User: The target is an anti-sigma factor antagonist: MAEEHMTDAQSTEQAPHPGSGLSVTATTAHDACVLTLAGEIDHDTGETLRHALDPSLTGRPRIVADLRQVTFMDSSGINILLTAHHTATAAGGWLRLAAPTPAVLRTLQIVGLDQIIDCRPTLQDALDG

The starting design is a 63-residue minibinder: SKKAELRRLFYRRVEEFGIVASRERAERKLNDFLDFYDAFPDASDEELDLVAKIYVRLLALPQ

Structure prediction before any mutation:
Amino acid sequence: MAEEHMTDAQSTEQAPHPGSGLSVTATTAHDACVLTLAGEIDHDTGETLRHALDPSLTGRPRIVADLRQVTFMDSSGINILLTAHHTATAAGGWLRLAAPTPAVLRTLQIVGLDQIIDCRPTLQDALDG
Amino acid sequence: SKKAELRRLFYRRVEEFGIVASRERAERKLNDFLDFYDAFPDASDEELDLVAKIYVRLLALPQ
């Protein structure tokens, strides 16, 4: 009756920079780096996001950005995601977006980024390929 | 030059999408698009057109 199900998911927490309204947690699943993002993506938090998405720093060109807890995204975020998509593709990998909130999904659709980057309604869908 | 060609493409898409923006706002987004080209100079013409459309549509969002 031992409870051996203490979840030992591989995760790396990165504290937000001073003044940052974005937190990032990195885990590994299905040979992809899963970035769990929470807060707002804007001018002030863009460097935190850019750094987390840099495959030269993660060593993993397969990335899922989990947007479930992202409440806002502006043009800075769109630019960073577009650049990260092309960087991952050039490295032989991919970038997928998971579970965007209604506000973020509206922004993605207005600019057409959902036509370029694979957007899935749930994290599990993004991981299943 | 390639950048002159991309500038023409960008403004063609502004006109096609019917976007109204000040010259200063449009030039800032154009510069973001040209910075993308600087970072990814091997992008195909098809890919550059898709990216241009994204930056042009960003003009429709609030600053």

Where does it sit on the target?

Model: All structures and binding outcomes here are computed predictions, not measurements. The binder lays its third helix across a mostly helical site, with a hydrophobic patch formed by target Ile78, Leu82, Ile110, Val111, Leu113 and Ile116. Beside it lie the target's polar Ser75, Asn79, Thr83, His86 and Thr87.

User: In the first round, binder Ile54 in helix 3, which rests against target Leu113 and Ile116, becomes aspartate. Is binding lost with I54D?

Model: Yes, predicted binding declines sharply, and the variant has no reliable placement on the target. Burying a charge among hydrophobic side chains is probably too costly. The starting design remains the parent sequence, on which the next mutation is made.

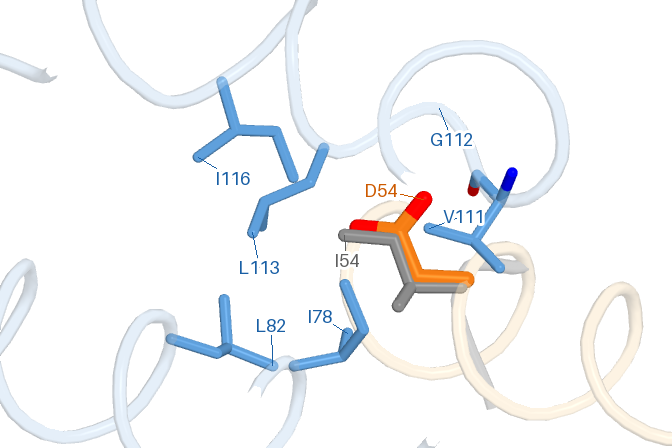
I54D is laid onto the earlier design's pose near target Leu82, Leu113 and Ile116, with the old side chain gray, the new one orange and target residues blue. In every panel, a dashed line is a polar contact in that particular model; some don't hold up in repeat predictions, and the text doesn't count them.

User: Binder Leu50, also in helix 3, only grazes target Ile116. Would ordering L50R give me a better binder than I have now?

Model: Yes, a better binder is predicted, and L50R joins the parent sequence. Arg50 also just grazes target Ile116, so the contacts don't explain the gain. A charged side chain may suit this edge of the interface better.

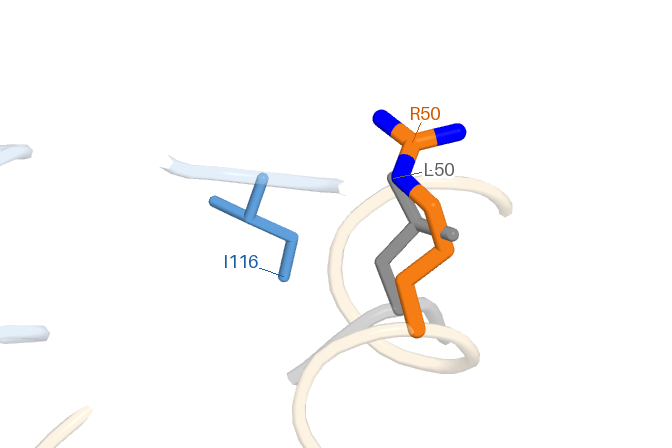
L50R is shown beside target Ile116.

User: Binder Asn31 in helix 2 has no lasting contact with the target. Is binding worse or better with N31S?

Model: Neither; predicted binding is about the same. Serine makes no lasting contact either, which probably explains why. The parent sequence keeps Asn31.

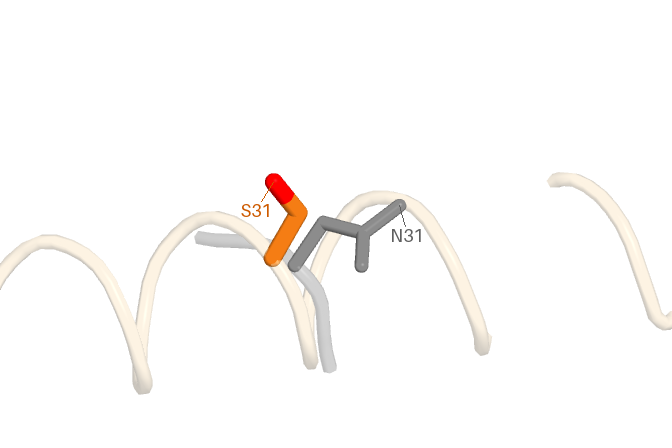
N31S is shown with no target residue close enough to draw.

User: Back at binder Arg50, which brushes target Ile116, does R50H cost us anything in binding?

Model: Yes, some predicted binding is lost, so Arg50 stays. Histidine makes the same marginal contact. Arginine's advantage over both histidine and leucine may come from its dependable positive charge, though no salt bridge to the target appears.

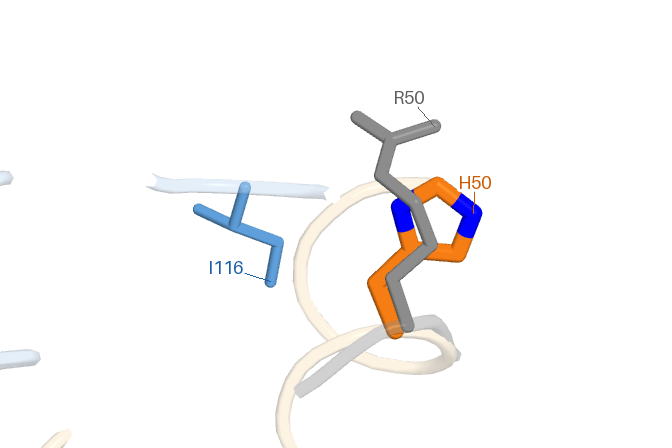
R50H is shown beside target Ile116.

User: Binder Tyr55 in helix 3 hydrogen-bonds to target Asn79 and lies against both Asn79 and Leu82. Tell me whether the Y55L variant gains or loses affinity.

Model: It loses a great deal of predicted affinity, and no convincing complex emerges. Leucine is hydrophobic, but it cannot form that hydrogen bond and probably fills the ring's space poorly. Tyr55 is retained.

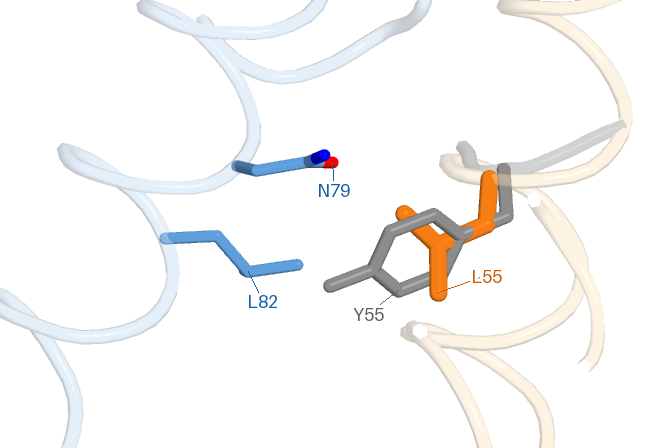
Y55L is shown with target Asn79 and Leu82.

User: Binder Arg57 in helix 3 leans on target Val111. Where does R57V stand relative to the parent sequence?

Model: Far behind in predicted binding, so it is dropped. Valine still touches target Val111, but binder Leu58 loses that residue, and binder Leu61 loses target Ile110. The short, branched side chain may alter how this end of the helix sits.

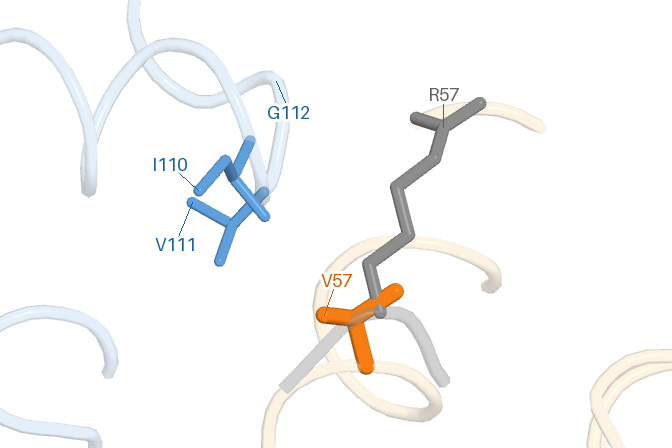
R57V is shown with target Ile110, Val111 and Gly112.

User: Binder Phe40, in the loop after helix 2, covers target Thr83, His86 and Thr87. Is binding lost with F40Y?

Model: Yes, modelled binding falls steeply. Tyrosine keeps target His86 and hydrogen-bonds to Thr87, but loses Thr83. Accommodating the hydroxyl may displace the ring, at a cost the new bond doesn't repay. Phe40 stays.

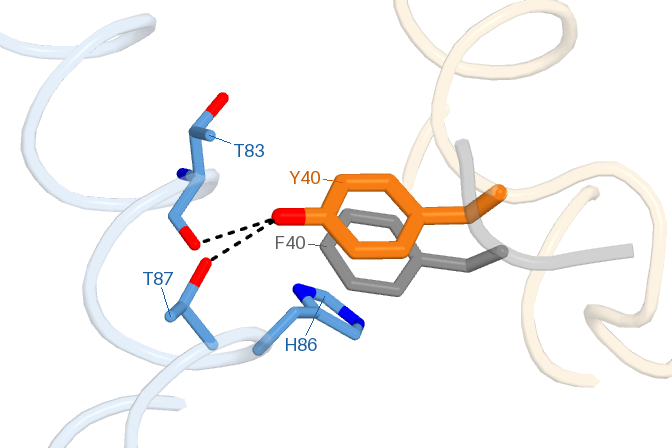
F40Y is shown with target Thr83, His86 and Thr87.

User: This round reverses the charge of binder Arg57, next to target Val111. Would ordering R57E give me a better binder?

Model: No, a far worse one is predicted, with no dependable bound arrangement, so Arg57 stays. Since neutral valine also does badly, the negative charge is unlikely to be the whole cause. Arginine's reach, its positive charge or both may matter.

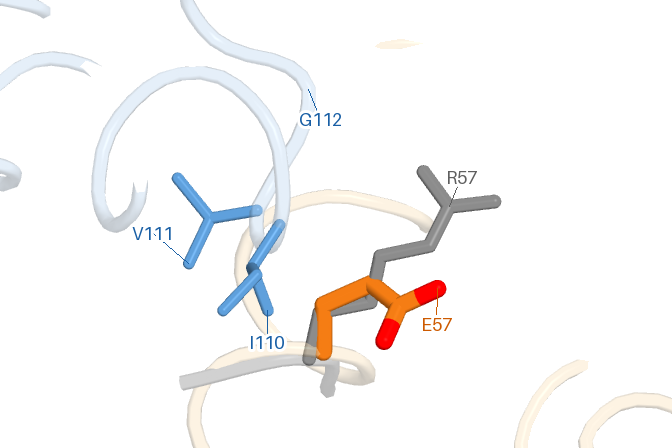
R57E is shown with target Ile110, Val111 and Gly112.

User: Serine would remove the ring that binder Phe40 sets against target Thr83, His86 and Thr87. Is binding worse or better with F40S?

Model: Worse, by prediction, and the mutation is left out. Serine holds only target His86. Elsewhere, binder Phe36 picks up target Leu82 and binder Asp42 hydrogen-bonds to target His86, while binder Leu61 loses target Val111. The added contacts may partly offset the missing ring.

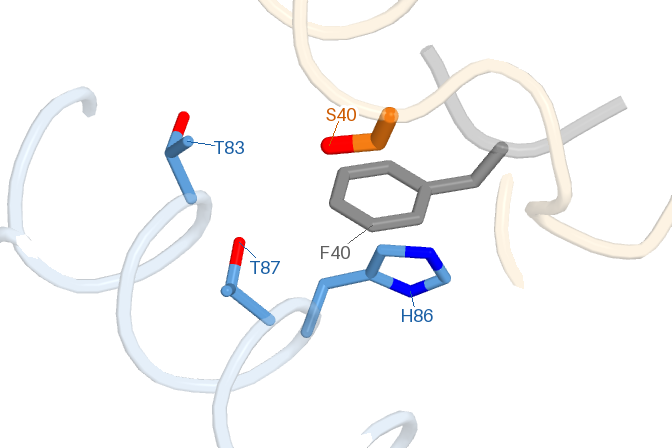
F40S is shown with target Thr83, His86 and Thr87.

User: Binder Leu61, in the loop after helix 3, touches target Ile110 and Val111. Does L61F cost us anything?

Model: Yes, computed binding weakens, so Leu61 stays. Phenylalanine meets the same two residues, leaving no clear explanation in the contacts. Its rigid ring may simply fit them less well.

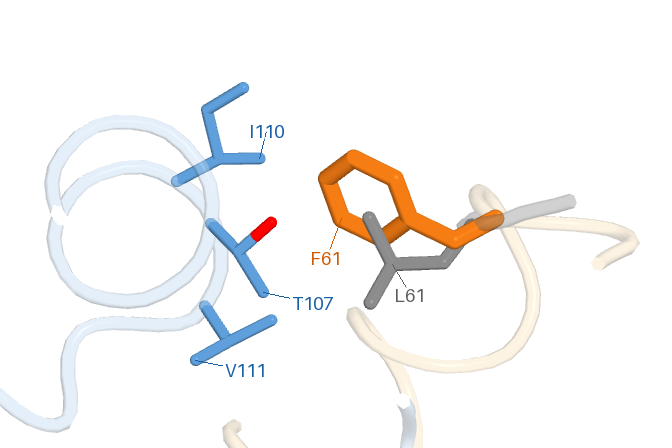
L61F is shown with target Thr107, Ile110 and Val111.

User: Return to binder Tyr55, with its hydrogen bond to target Asn79 and its packing against Asn79 and Leu82. Tell me whether Y55Q gains or loses affinity.

Model: It loses predicted affinity, though less than Y55L does. Glutamine preserves the hydrogen bond but gives up the packing. Together, the two variants suggest that both interactions matter, and the parent sequence keeps the tyrosine that supplies them.

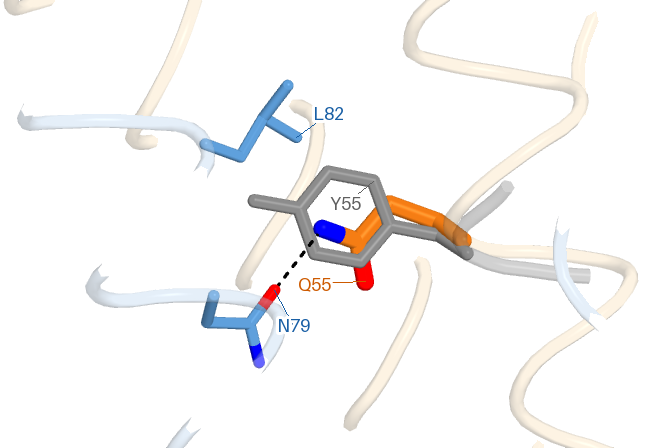
Y55Q is shown with target Asn79 and Leu82.

User: Binder Leu58 in helix 3 sits against target Ser75, Ile78 and Val111. Where does L58M stand relative to the parent sequence?

Model: Far ahead in predicted binding, so L58M is carried forward with L50R. Methionine keeps target Ser75 and Ile78 and lets go of Val111, while binder Leu61 gains target Ser75 and Thr107. The flexible, unbranched side chain probably lets the binder's tail settle closer.

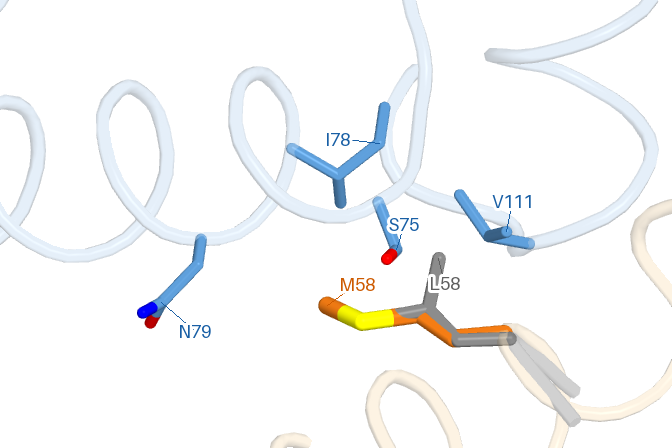
L58M is shown with target Ser75, Ile78, Asn79 and Val111.

User: Binder Ala39 in helix 2 makes no consistent target contact. Is binding lost with A39Q?

Model: No, it's predicted to stay about level. Glutamine just reaches target Thr83, apparently too lightly to matter, and the mutation is not adopted.

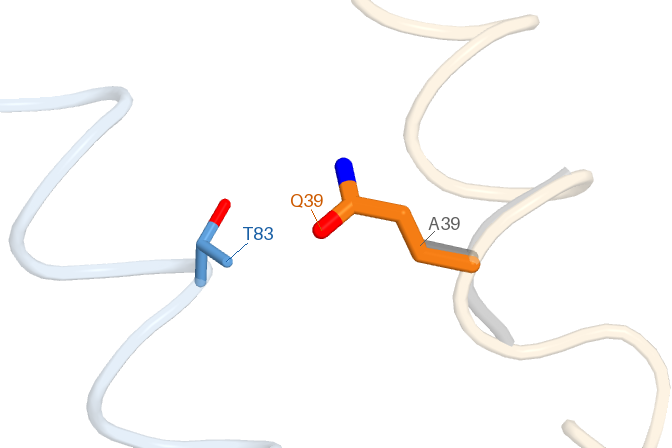
A39Q is shown beside target Thr83.

User: Binder Phe40 still spans target Thr83, His86 and Thr87 in this parent sequence. Would ordering F40V give me a better binder?

Model: No, a much worse binder is expected, so Phe40 stays. Valine touches only target His86, probably because it is too short to reach the two threonines.

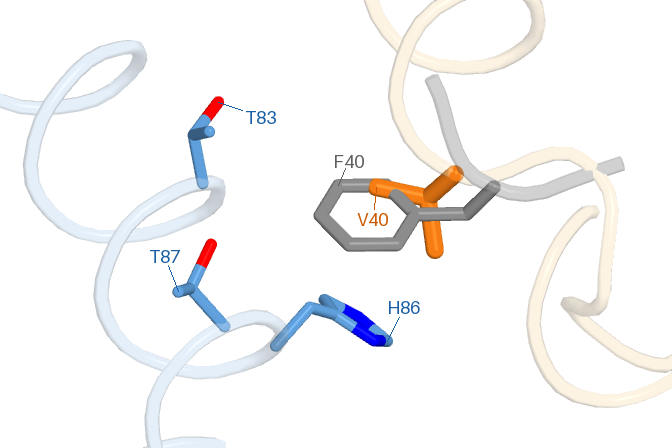
F40V is shown with target Thr83, His86 and Thr87.

User: Binder Ala60, at the end of helix 3, has no regular partner on the target. Is binding worse or better with A60L?

Model: Better, according to the prediction, and A60L enters the parent sequence. Leucine reaches target Ile110, likely extending the hydrophobic interface to a spot that alanine is too small to cover.

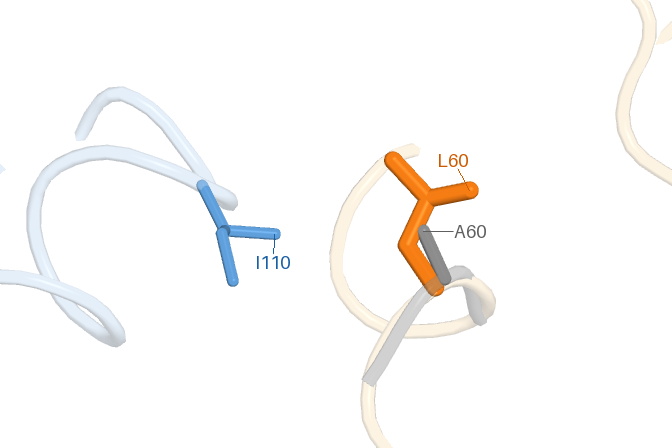
A60L is shown beside target Ile110.

User: This round puts isoleucine in place of binder Phe40, facing target Thr83, His86 and Thr87. Does F40I cost us anything?

Model: Yes, predicted binding drops, and Phe40 is kept. Isoleucine retains only target His86, although binder Ile54 gains target Val111. All four replacements lose target Thr83, which suggests that phenylalanine's shape matters beyond its hydrophobicity.

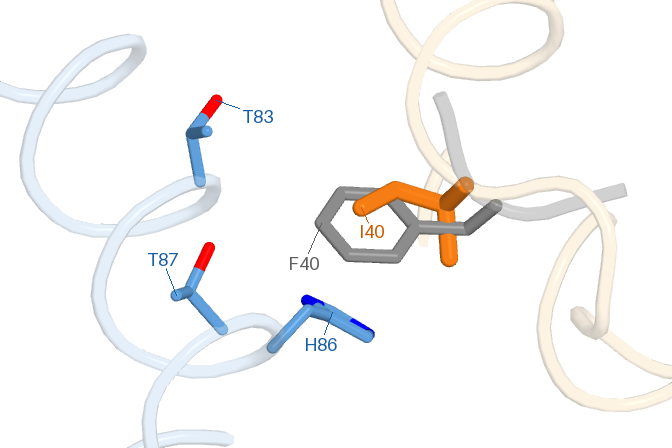
F40I is shown with target Thr83, His86 and Thr87.

User: Binder Lys29 in helix 2 hydrogen-bonds to target Ser75. Tell me whether K29Y gains or loses affinity.

Model: Neither; computed affinity is about unchanged. Tyrosine also hydrogen-bonds to target Ser75 and adds packing against it, but so small and polar a residue may offer a ring little. Lys29 stays.

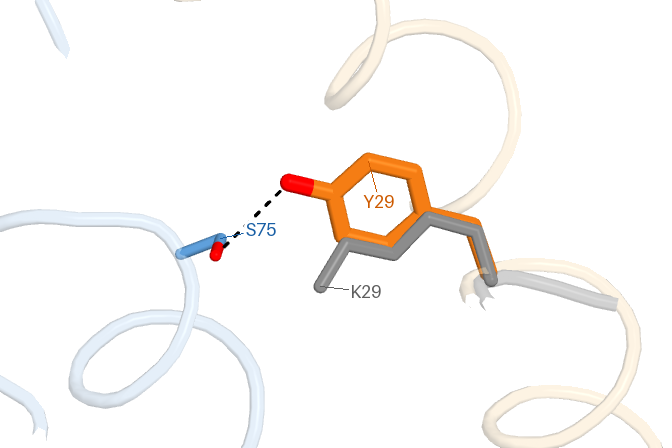
K29Y is shown beside target Ser75.

User: Which design comes out best overall?

Model: The one carrying L50R, L58M and A60L, which is predicted to bind far better than the start: SKKAELRRLFYRRVEEFGIVASRERAERKLNDFLDFYDAFPDASDEELDRVAKIYVRMLLLPQ

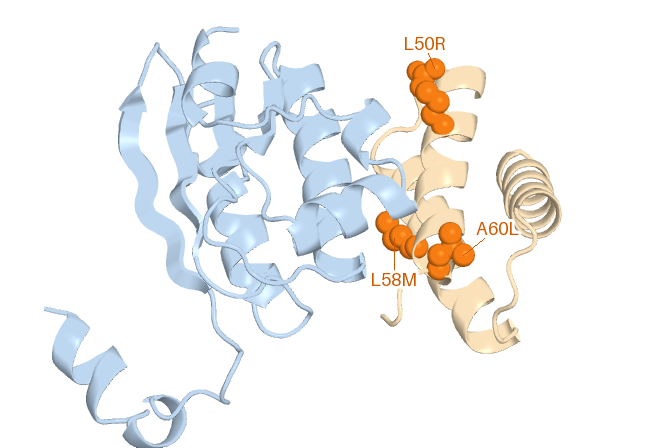
The final complex is shown with the target pale blue, the binder pale orange and binder Arg50, Met58 and Leu60 as orange spheres.

User: What does this target want from a binder?

Model: The predictions favor hydrophobic side chains along and just beyond helix 3. In the final complex, binder Ile54 meets target Leu82, Gly112 and Ile116, and flexible binder Met58 meets target Ser75, Ile78 and Asn79. Binder Leu60 and Leu61 both cover target Ile110, with Leu61 also reaching target Ser75, Thr107 and Val111.

They also favor two aromatic residues on the binder: Tyr55, which combines packing with a hydrogen bond to target Asn79, and Phe40, which spans target Thr83, His86 and Thr87. Arginine is preferred at binder positions 50 and 57. Binder Phe36 and Glu47 contact target His86, but no mutation tests them.

The changes the predictions disfavor on the binder are aspartate at 54, leucine or glutamine at 55, valine or glutamate at 57, histidine at 50, phenylalanine at 61 and every replacement tried at 40. Those tried at 29, 31 and 39 make little predicted difference, even where they add a contact.